User: What chemical problem does a binder face at this site on ferrous iron transport protein A, from a Gemmatimonadota bacterium?

Target: MTVEFPLHFMHQGERGRVVGIRWGEEDVAQRLAEMGFEKGVPFEVVAYDEKHGMTVRLKDRELTIVPWLAPVIYATEVPPE

Starting binder: SEEEEEERRERERRYKEEMIEYIRELIKEIKKLLKKKGKKGLDEEIRILIIIALPMIESLLENADEDEEEEIYELFKELYKALQ

Modelled complex:
Amino acid sequence: MTVEFPLHFMHQGERGRVVGIRWGEEDVAQRLAEMGFEKGVPFEVVAYDEKHGMTVRLKDRELTIVPWLAPVIYATEVPPE
Amino acid sequence: SEEEEEERRERERRYKEEMIEYIRELIKEIKKLLKKKGKKGLDEEIRILIIIALPMIESLLENADEDEEEEIYELFKELYKALQ
């Protein structure tokens, strides 16, 4: 079994795969998906700043997730390559 | 490799431990807010803390062994007691 955890606990350089929002605001989930941050997508944490949020890198872009969403967006570990 | 798997397990253990500690902090904050605000019931600030805590408890339970379940259940009981 693979642990699912909030983005909030990830450190710079750690990789994850998006699970989704565990707290159910559909419009927030939809907006994240439109930016490419949706279930199954691999990402890497680039930076974390308490004021501005967590910056993650997807395959072709970077996003910044605001600090209040980091505790409710869940990820899993990316399997080793 | 066994080393990569071991490192992965160590990171997962870290995430679990950090979630547990974070939930303890949320419960402390809820208790503090309830004491300060008295019997006015749940306000938006407390509701947000509960919304953050409950999914973490659920996630921990999904991957818990028997010893971990007991610890996580105690957290849930503390949260429920604080809201009474």

Reply: It has to cover exposed aromatic rings and prolines while accommodating the charged residues around them. The target presents Phe5, Pro6, Phe9, Trp23 and Pro71 alongside Glu14, Glu25, Glu77 and Arg22, and the 84-residue minibinder meets them with two helices. All structures and binding outcomes here are computed predictions, not measurements.

User: What does Leu49Lys do to the starting binder?

Reply: It is expected to enhance affinity, so this candidate becomes the parent, the design on which further mutations are made. Neither side chain at this second-helix position has a steady target contact, so the effect is presumably indirect. Elsewhere, binder Tyr22 and Met56 settle against target Pro71 and binder Glu18 gains a hydrogen bond to target His11, while binder Arg8 leaves target Glu77.

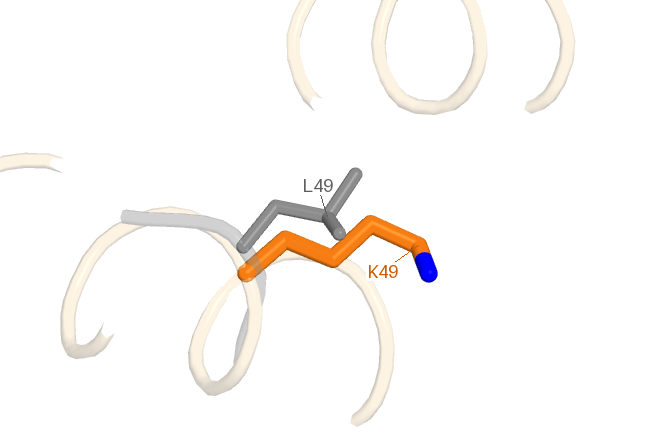
Leu49Lys, with no target residue near enough to draw; close-ups show the old side chain in gray, the new in orange and target residues in blue. Only one of the repeated predictions is pictured each time, with dashes for its possible hydrogen bonds; the text counts only contacts that most of the models share.

User: What about Arg11Lys/Ile51Val/Glu58Asp?

Reply: That is expected to reduce affinity, and the parent stays. In the first helix, Lys11 keeps arginine's salt bridge to target Glu77 and adds one to target Glu14. Val51 still meets target Trp23, and position 58 has no steady contact either way. These contacts do not explain the loss.

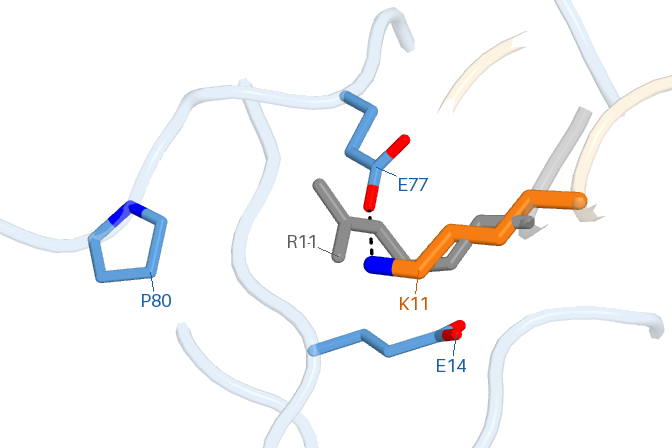
Arg11Lys with target Glu14, Glu77 and Pro80.

User: And Ile51Gln?

Reply: The mutation is expected to enhance affinity and is carried forward. Like isoleucine, glutamine rests against target Trp23, but its amide tip may better suit the polar loop around that ring. Binder Arg47 gains a salt bridge to target Glu25, which perhaps outweighs the first helix's loss of some contacts with target Glu14 and His11.

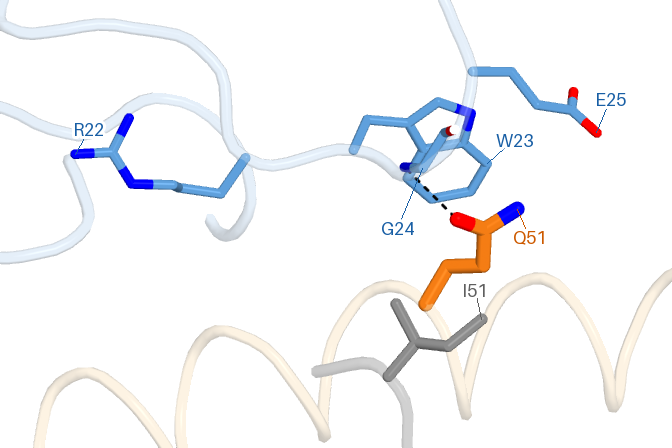
Ile51Gln with target Arg22, Trp23, Gly24 and Glu25.

User: How does Arg11His fare?

Reply: It is expected to reduce affinity and is dropped. The binder's arginine lies against target Glu77 and forms a salt bridge with it, whereas histidine offers hydrogen bonds to target Glu14 and Glu77. A shorter, mostly neutral side chain is probably a poorer partner for this acidic patch.

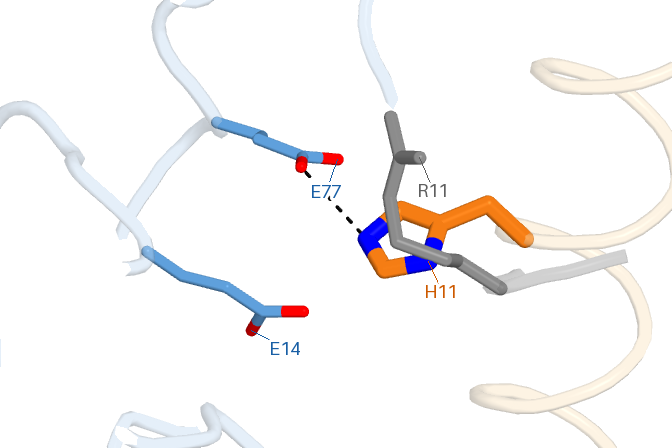
Arg11His with target Glu14 and Glu77.

User: What happens with Arg14Ile/Gln51Glu?

Reply: The pair is expected to reduce affinity sharply, so the parent is unchanged. Binder Arg14 leans on target His11, but isoleucine finds no steady partner. Glu51 still touches target Trp23, yet the salt bridge from binder Arg47 to target Glu25 disappears. A new negative charge near Glu25 could be responsible, though the two mutations cannot be separated here.

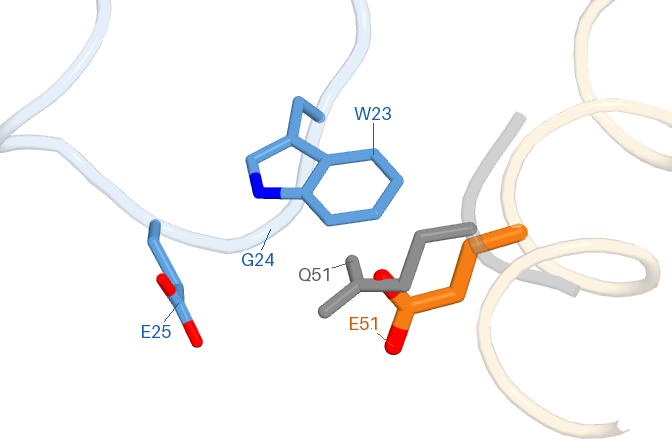
Gln51Glu with target Trp23, Gly24 and Glu25.

User: What is the prediction for Tyr15Gln/Pro55Glu/Asn63Val?

Reply: This candidate is expected to reduce affinity greatly and is set aside. In the parent, Tyr15 nestles among target Phe5, Phe9 and Met10 and hydrogen-bonds to target Glu14, while Pro55 meets target Arg22 and Asn63 meets target Val3. The candidate has no reliable bound arrangement, so its contacts are unknown. Losing the aromatic ring is one plausible cause among several.

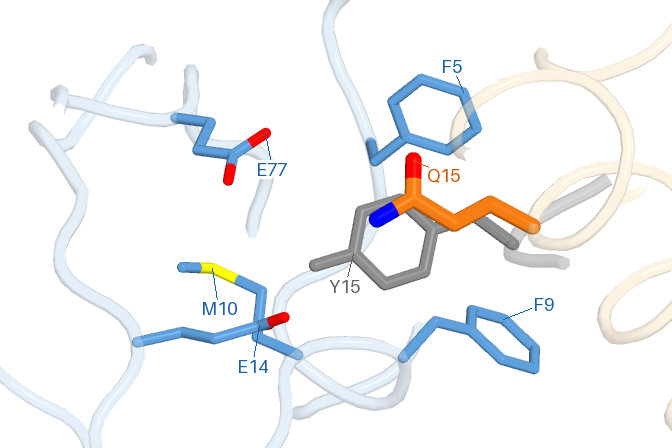
Tyr15Gln with target Phe5, Phe9, Met10, Glu14 and Glu77.

User: And Glu18Ile/Ser59His?

Reply: Together they are expected to reduce affinity steeply, and neither is kept. The parent's Glu18 lies against target Phe9, and its Ser59, on the second helix, only grazes target Glu4 and Tyr74. The candidate cannot be placed with confidence. Histidine may crowd a space that serine fits, or branched isoleucine may sit badly at 18.

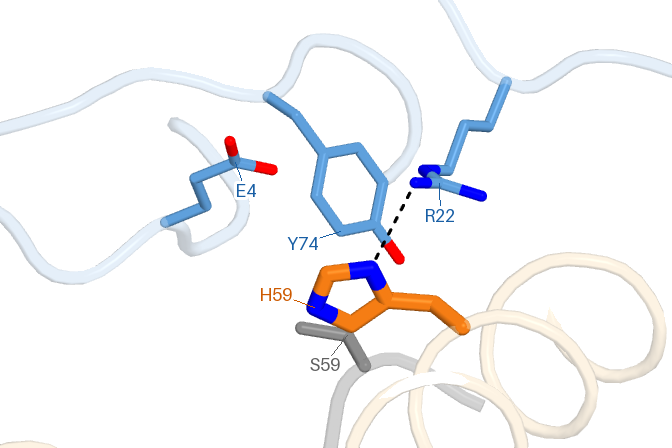
Ser59His with target Glu4, Arg22 and Tyr74.

User: What does Met56Tyr do?

Reply: It is expected to reduce affinity severely, so methionine stays. The binder's Met56 fits against target Pro6 and Phe9, with a backbone hydrogen bond to target Tyr74. With tyrosine, no dependable complex emerges. A flexible chain can probably mold itself to this hydrophobic spot in a way that a broad, rigid ring cannot.

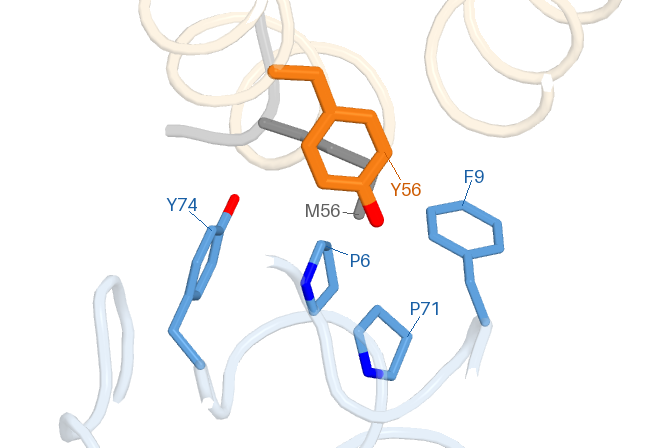
Met56Tyr with target Pro6, Phe9, Pro71 and Tyr74.

User: What about the combination Glu12Gln/Gln51Arg/Met56Tyr?

Reply: It too is expected to reduce affinity greatly and is discarded. The parent's Glu12 touches target Val3 and Phe5, and its Gln51 touches target Trp23, but the candidate's placement is too uncertain to compare. Since Met56Tyr alone has a similar effect, this says little about the other two mutations.

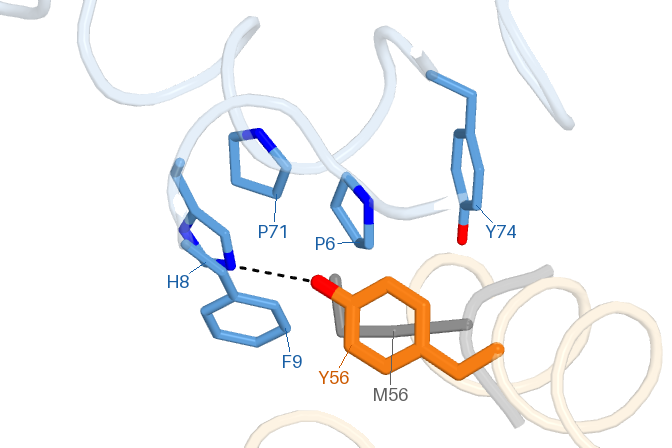
Met56Tyr with target Pro6, His8, Phe9, Pro71 and Tyr74.

User: How does Pro55Trp/Met56Ile compare with the parent?

Reply: It is expected to reduce affinity markedly, and the parent stands. These neighbors normally cover target Arg22, Pro6 and Phe9, but no convincing binding mode remains. Tryptophan adds considerable bulk and isoleucine branches close to the backbone, so either might spoil the second helix's fit.

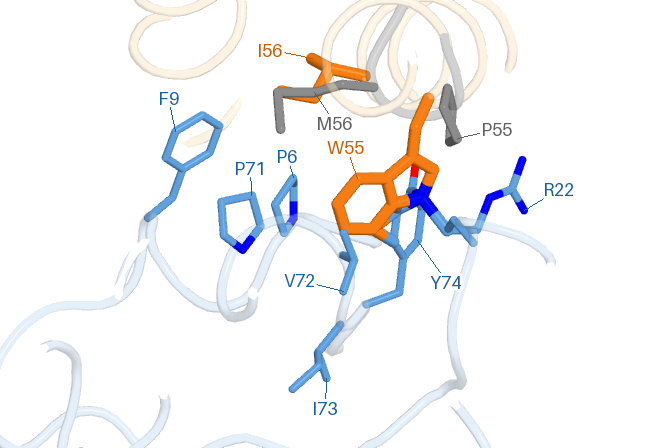
Pro55Trp/Met56Ile with target Pro6, Phe9, Arg22, Pro71 and Tyr74 among the nearby residues.

User: And Tyr15Gln/Glu18Ile/Arg47Gln?

Reply: The set is expected to reduce affinity heavily and is not adopted. It replaces two binder residues that cover target Phe9 and removes the charge that pairs with target Glu25. No trustworthy complex is predicted. Tyr15Gln and Glu18Ile each recur in an unfavorable combination, but neither is seen alone.

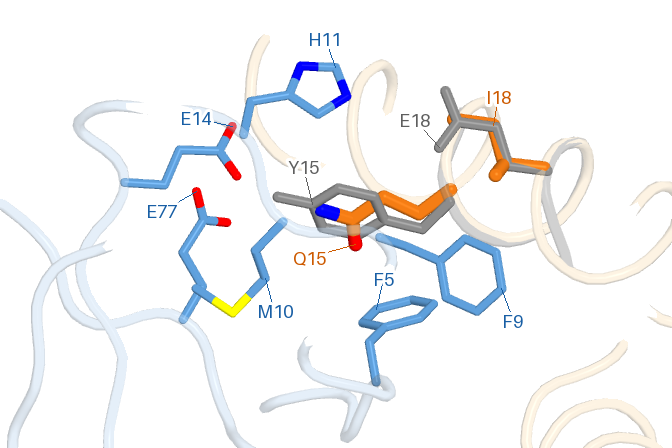
Tyr15Gln/Glu18Ile, laid onto the earlier design's pose, with target Phe5, Phe9, Met10, His11, Glu14 and Glu77.

User: What comes of Arg14Met/Arg47Leu?

Reply: This is expected to reduce affinity, so both arginines remain. Methionine only brushes target His11, where arginine rests firmly, and leucine gives up the salt bridge to target Glu25 with nothing in return. Binder Glu12 and Tyr15 also slip from target Phe5 and Met10, respectively. Removing two positive charges opposite an acidic target plausibly contributes.

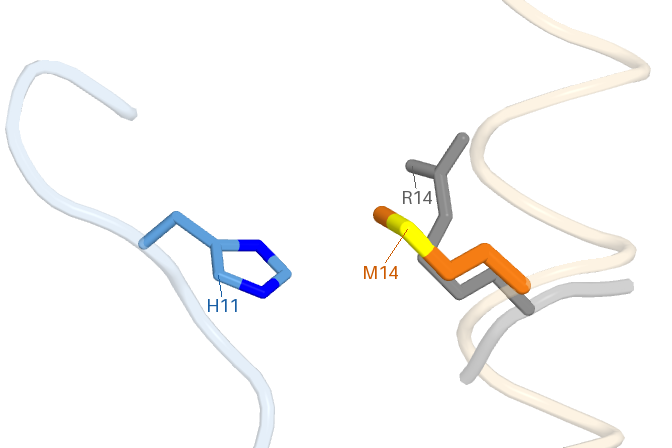
Arg14Met with target His11.

User: What about Glu18Leu?

Reply: It is expected to leave affinity about the same, and the parent is retained. Leucine lies against target Phe9 as glutamate does, suggesting that the carbon portion of either can cover the ring. Binder Tyr15 switches its hydrogen bond from target Glu14 to Glu77 and leaves target Met10, while binder Glu12 leaves target Phe5.

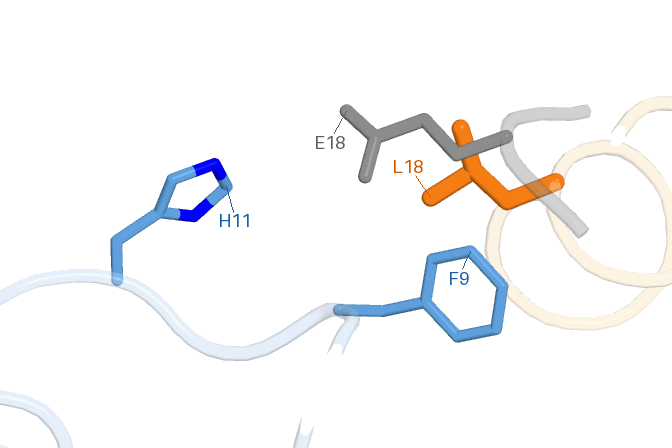
Glu18Leu with target Phe9 and His11.

User: And Met56Phe?

Reply: Phenylalanine is expected to reduce affinity drastically and is not taken forward. Methionine's fit against target Pro6 and Phe9 again gives way to an uncertain placement. Because phenylalanine lacks tyrosine's hydroxyl, the shared problem is probably the ring's size and rigidity.

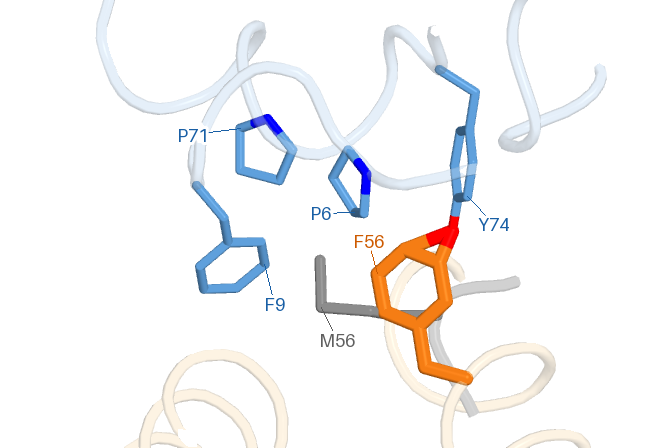
Met56Phe with target Pro6, Phe9, Pro71 and Tyr74.

User: What does Glu10Arg/Glu18Leu/Asp65Glu do?

Reply: The trio is expected to enhance affinity and becomes the parent. Leu18 keeps the contact with target Phe9, while binder positions 10, in the first helix, and 65, in a loop, have no steady partner before or after. Binder Tyr15 engages target Glu77 and binder Ser59 meets target Arg22, though some first-helix packing is lost. Glu18Leu alone makes little difference, so the other mutations or the combination presumably matter, perhaps by making the binder less negative.

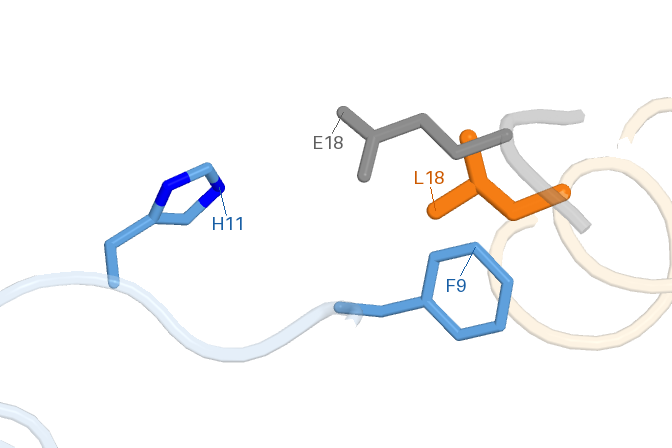
Glu18Leu with target Phe9 and His11.

User: How about Glu2Asn/Asn63Gln?

Reply: These are expected to enhance affinity, and both join the parent. Binder Asn63 has no steady contact at this stage, whereas the longer glutamine reaches target Val3 and hydrogen-bonds to the backbone of target Glu4. Binder Met19 gains contact with target Phe5, and binder Tyr15 loses its packing against target Glu77. Position 2 stays out of contact, so glutamine's reach is an appealing explanation, though it is not isolated.

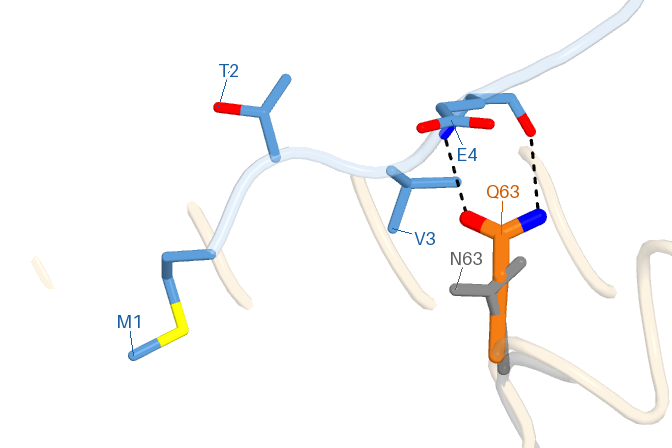
Asn63Gln with target Met1, Thr2, Val3 and Glu4.

User: What happens with Pro55Thr?

Reply: It is expected to reduce affinity substantially, so proline stays. Threonine still meets target Arg22, and binder Met56 gains contact with target Phe9. However, binder Arg47 loses its salt bridge to target Glu25, and binder Gln51 loses a hydrogen bond that it now makes in the parent, to the backbone of target Gly24. Proline may shape the helix so that both can reach this loop.

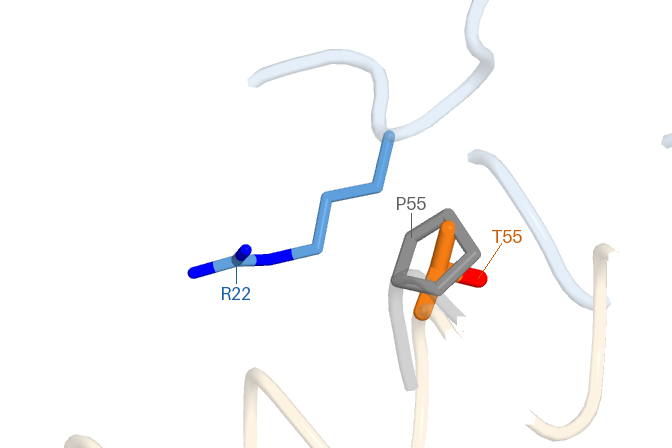
Pro55Thr with target Arg22.

User: And Ile48Val?

Reply: It is expected to leave affinity essentially unchanged, and the parent keeps isoleucine. Both side chains sit against target Trp23 and Trp68, so the extra carbon seems to add little.

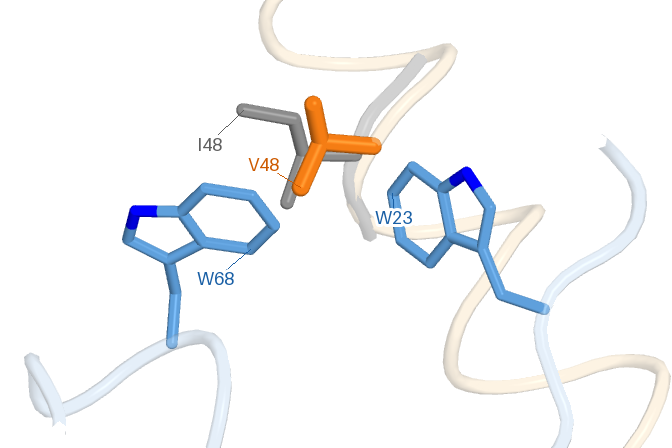
Ile48Val with target Trp23 and Trp68.

User: Which design comes out best overall?

Reply: The one carrying Glu2Asn/Glu10Arg/Glu18Leu/Leu49Lys/Ile51Gln/Asn63Gln/Asp65Glu. Its interface is predicted with confidence, and it is expected to bind far more strongly than the starting design.

Final binder: SNEEEEERRRRERRYKELMIEYIRELIKEIKKLLKKKGKKGLDEEIRIKIQIALPMIESLLEQAEEDEEEEIYELFKELYKALQ

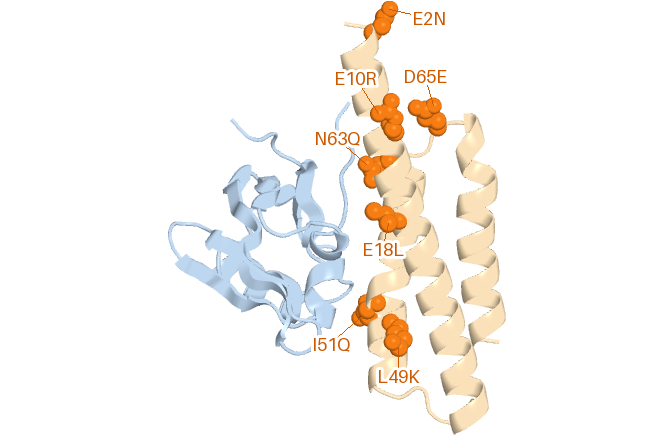
The whole final complex, with the target pale blue, the binder pale orange and side chains that differ from the start as orange spheres.

User: So what does this target want from a binder?

Reply: The predictions favor a closely fitted hydrophobic center. Binder Tyr15, Leu18, Met19 and Tyr22 surround target Phe9, although glutamate serves about equally at 18, and Tyr15 is only ever replaced alongside other mutations. Binder Met56 covers target Pro6, binder Ile52 meets target Pro71, and isoleucine or valine at 48 suits the two target tryptophans.

Around that center, they favor charged and polar partners: binder Arg11, Arg47 and Glu62 pair with target Glu77, Glu25 and Arg22, respectively. Glutamines at binder positions 51 and 63 combine packing with hydrogen bonds to the target's backbone, and proline at 55 appears to position the second helix.

The clearest things to avoid are aromatic rings at binder position 56, threonine at 55 and histidine at 11. With less certainty, the predictions also disfavor an acid at 51, bulk at 59 and the removal of arginines 14 and 47.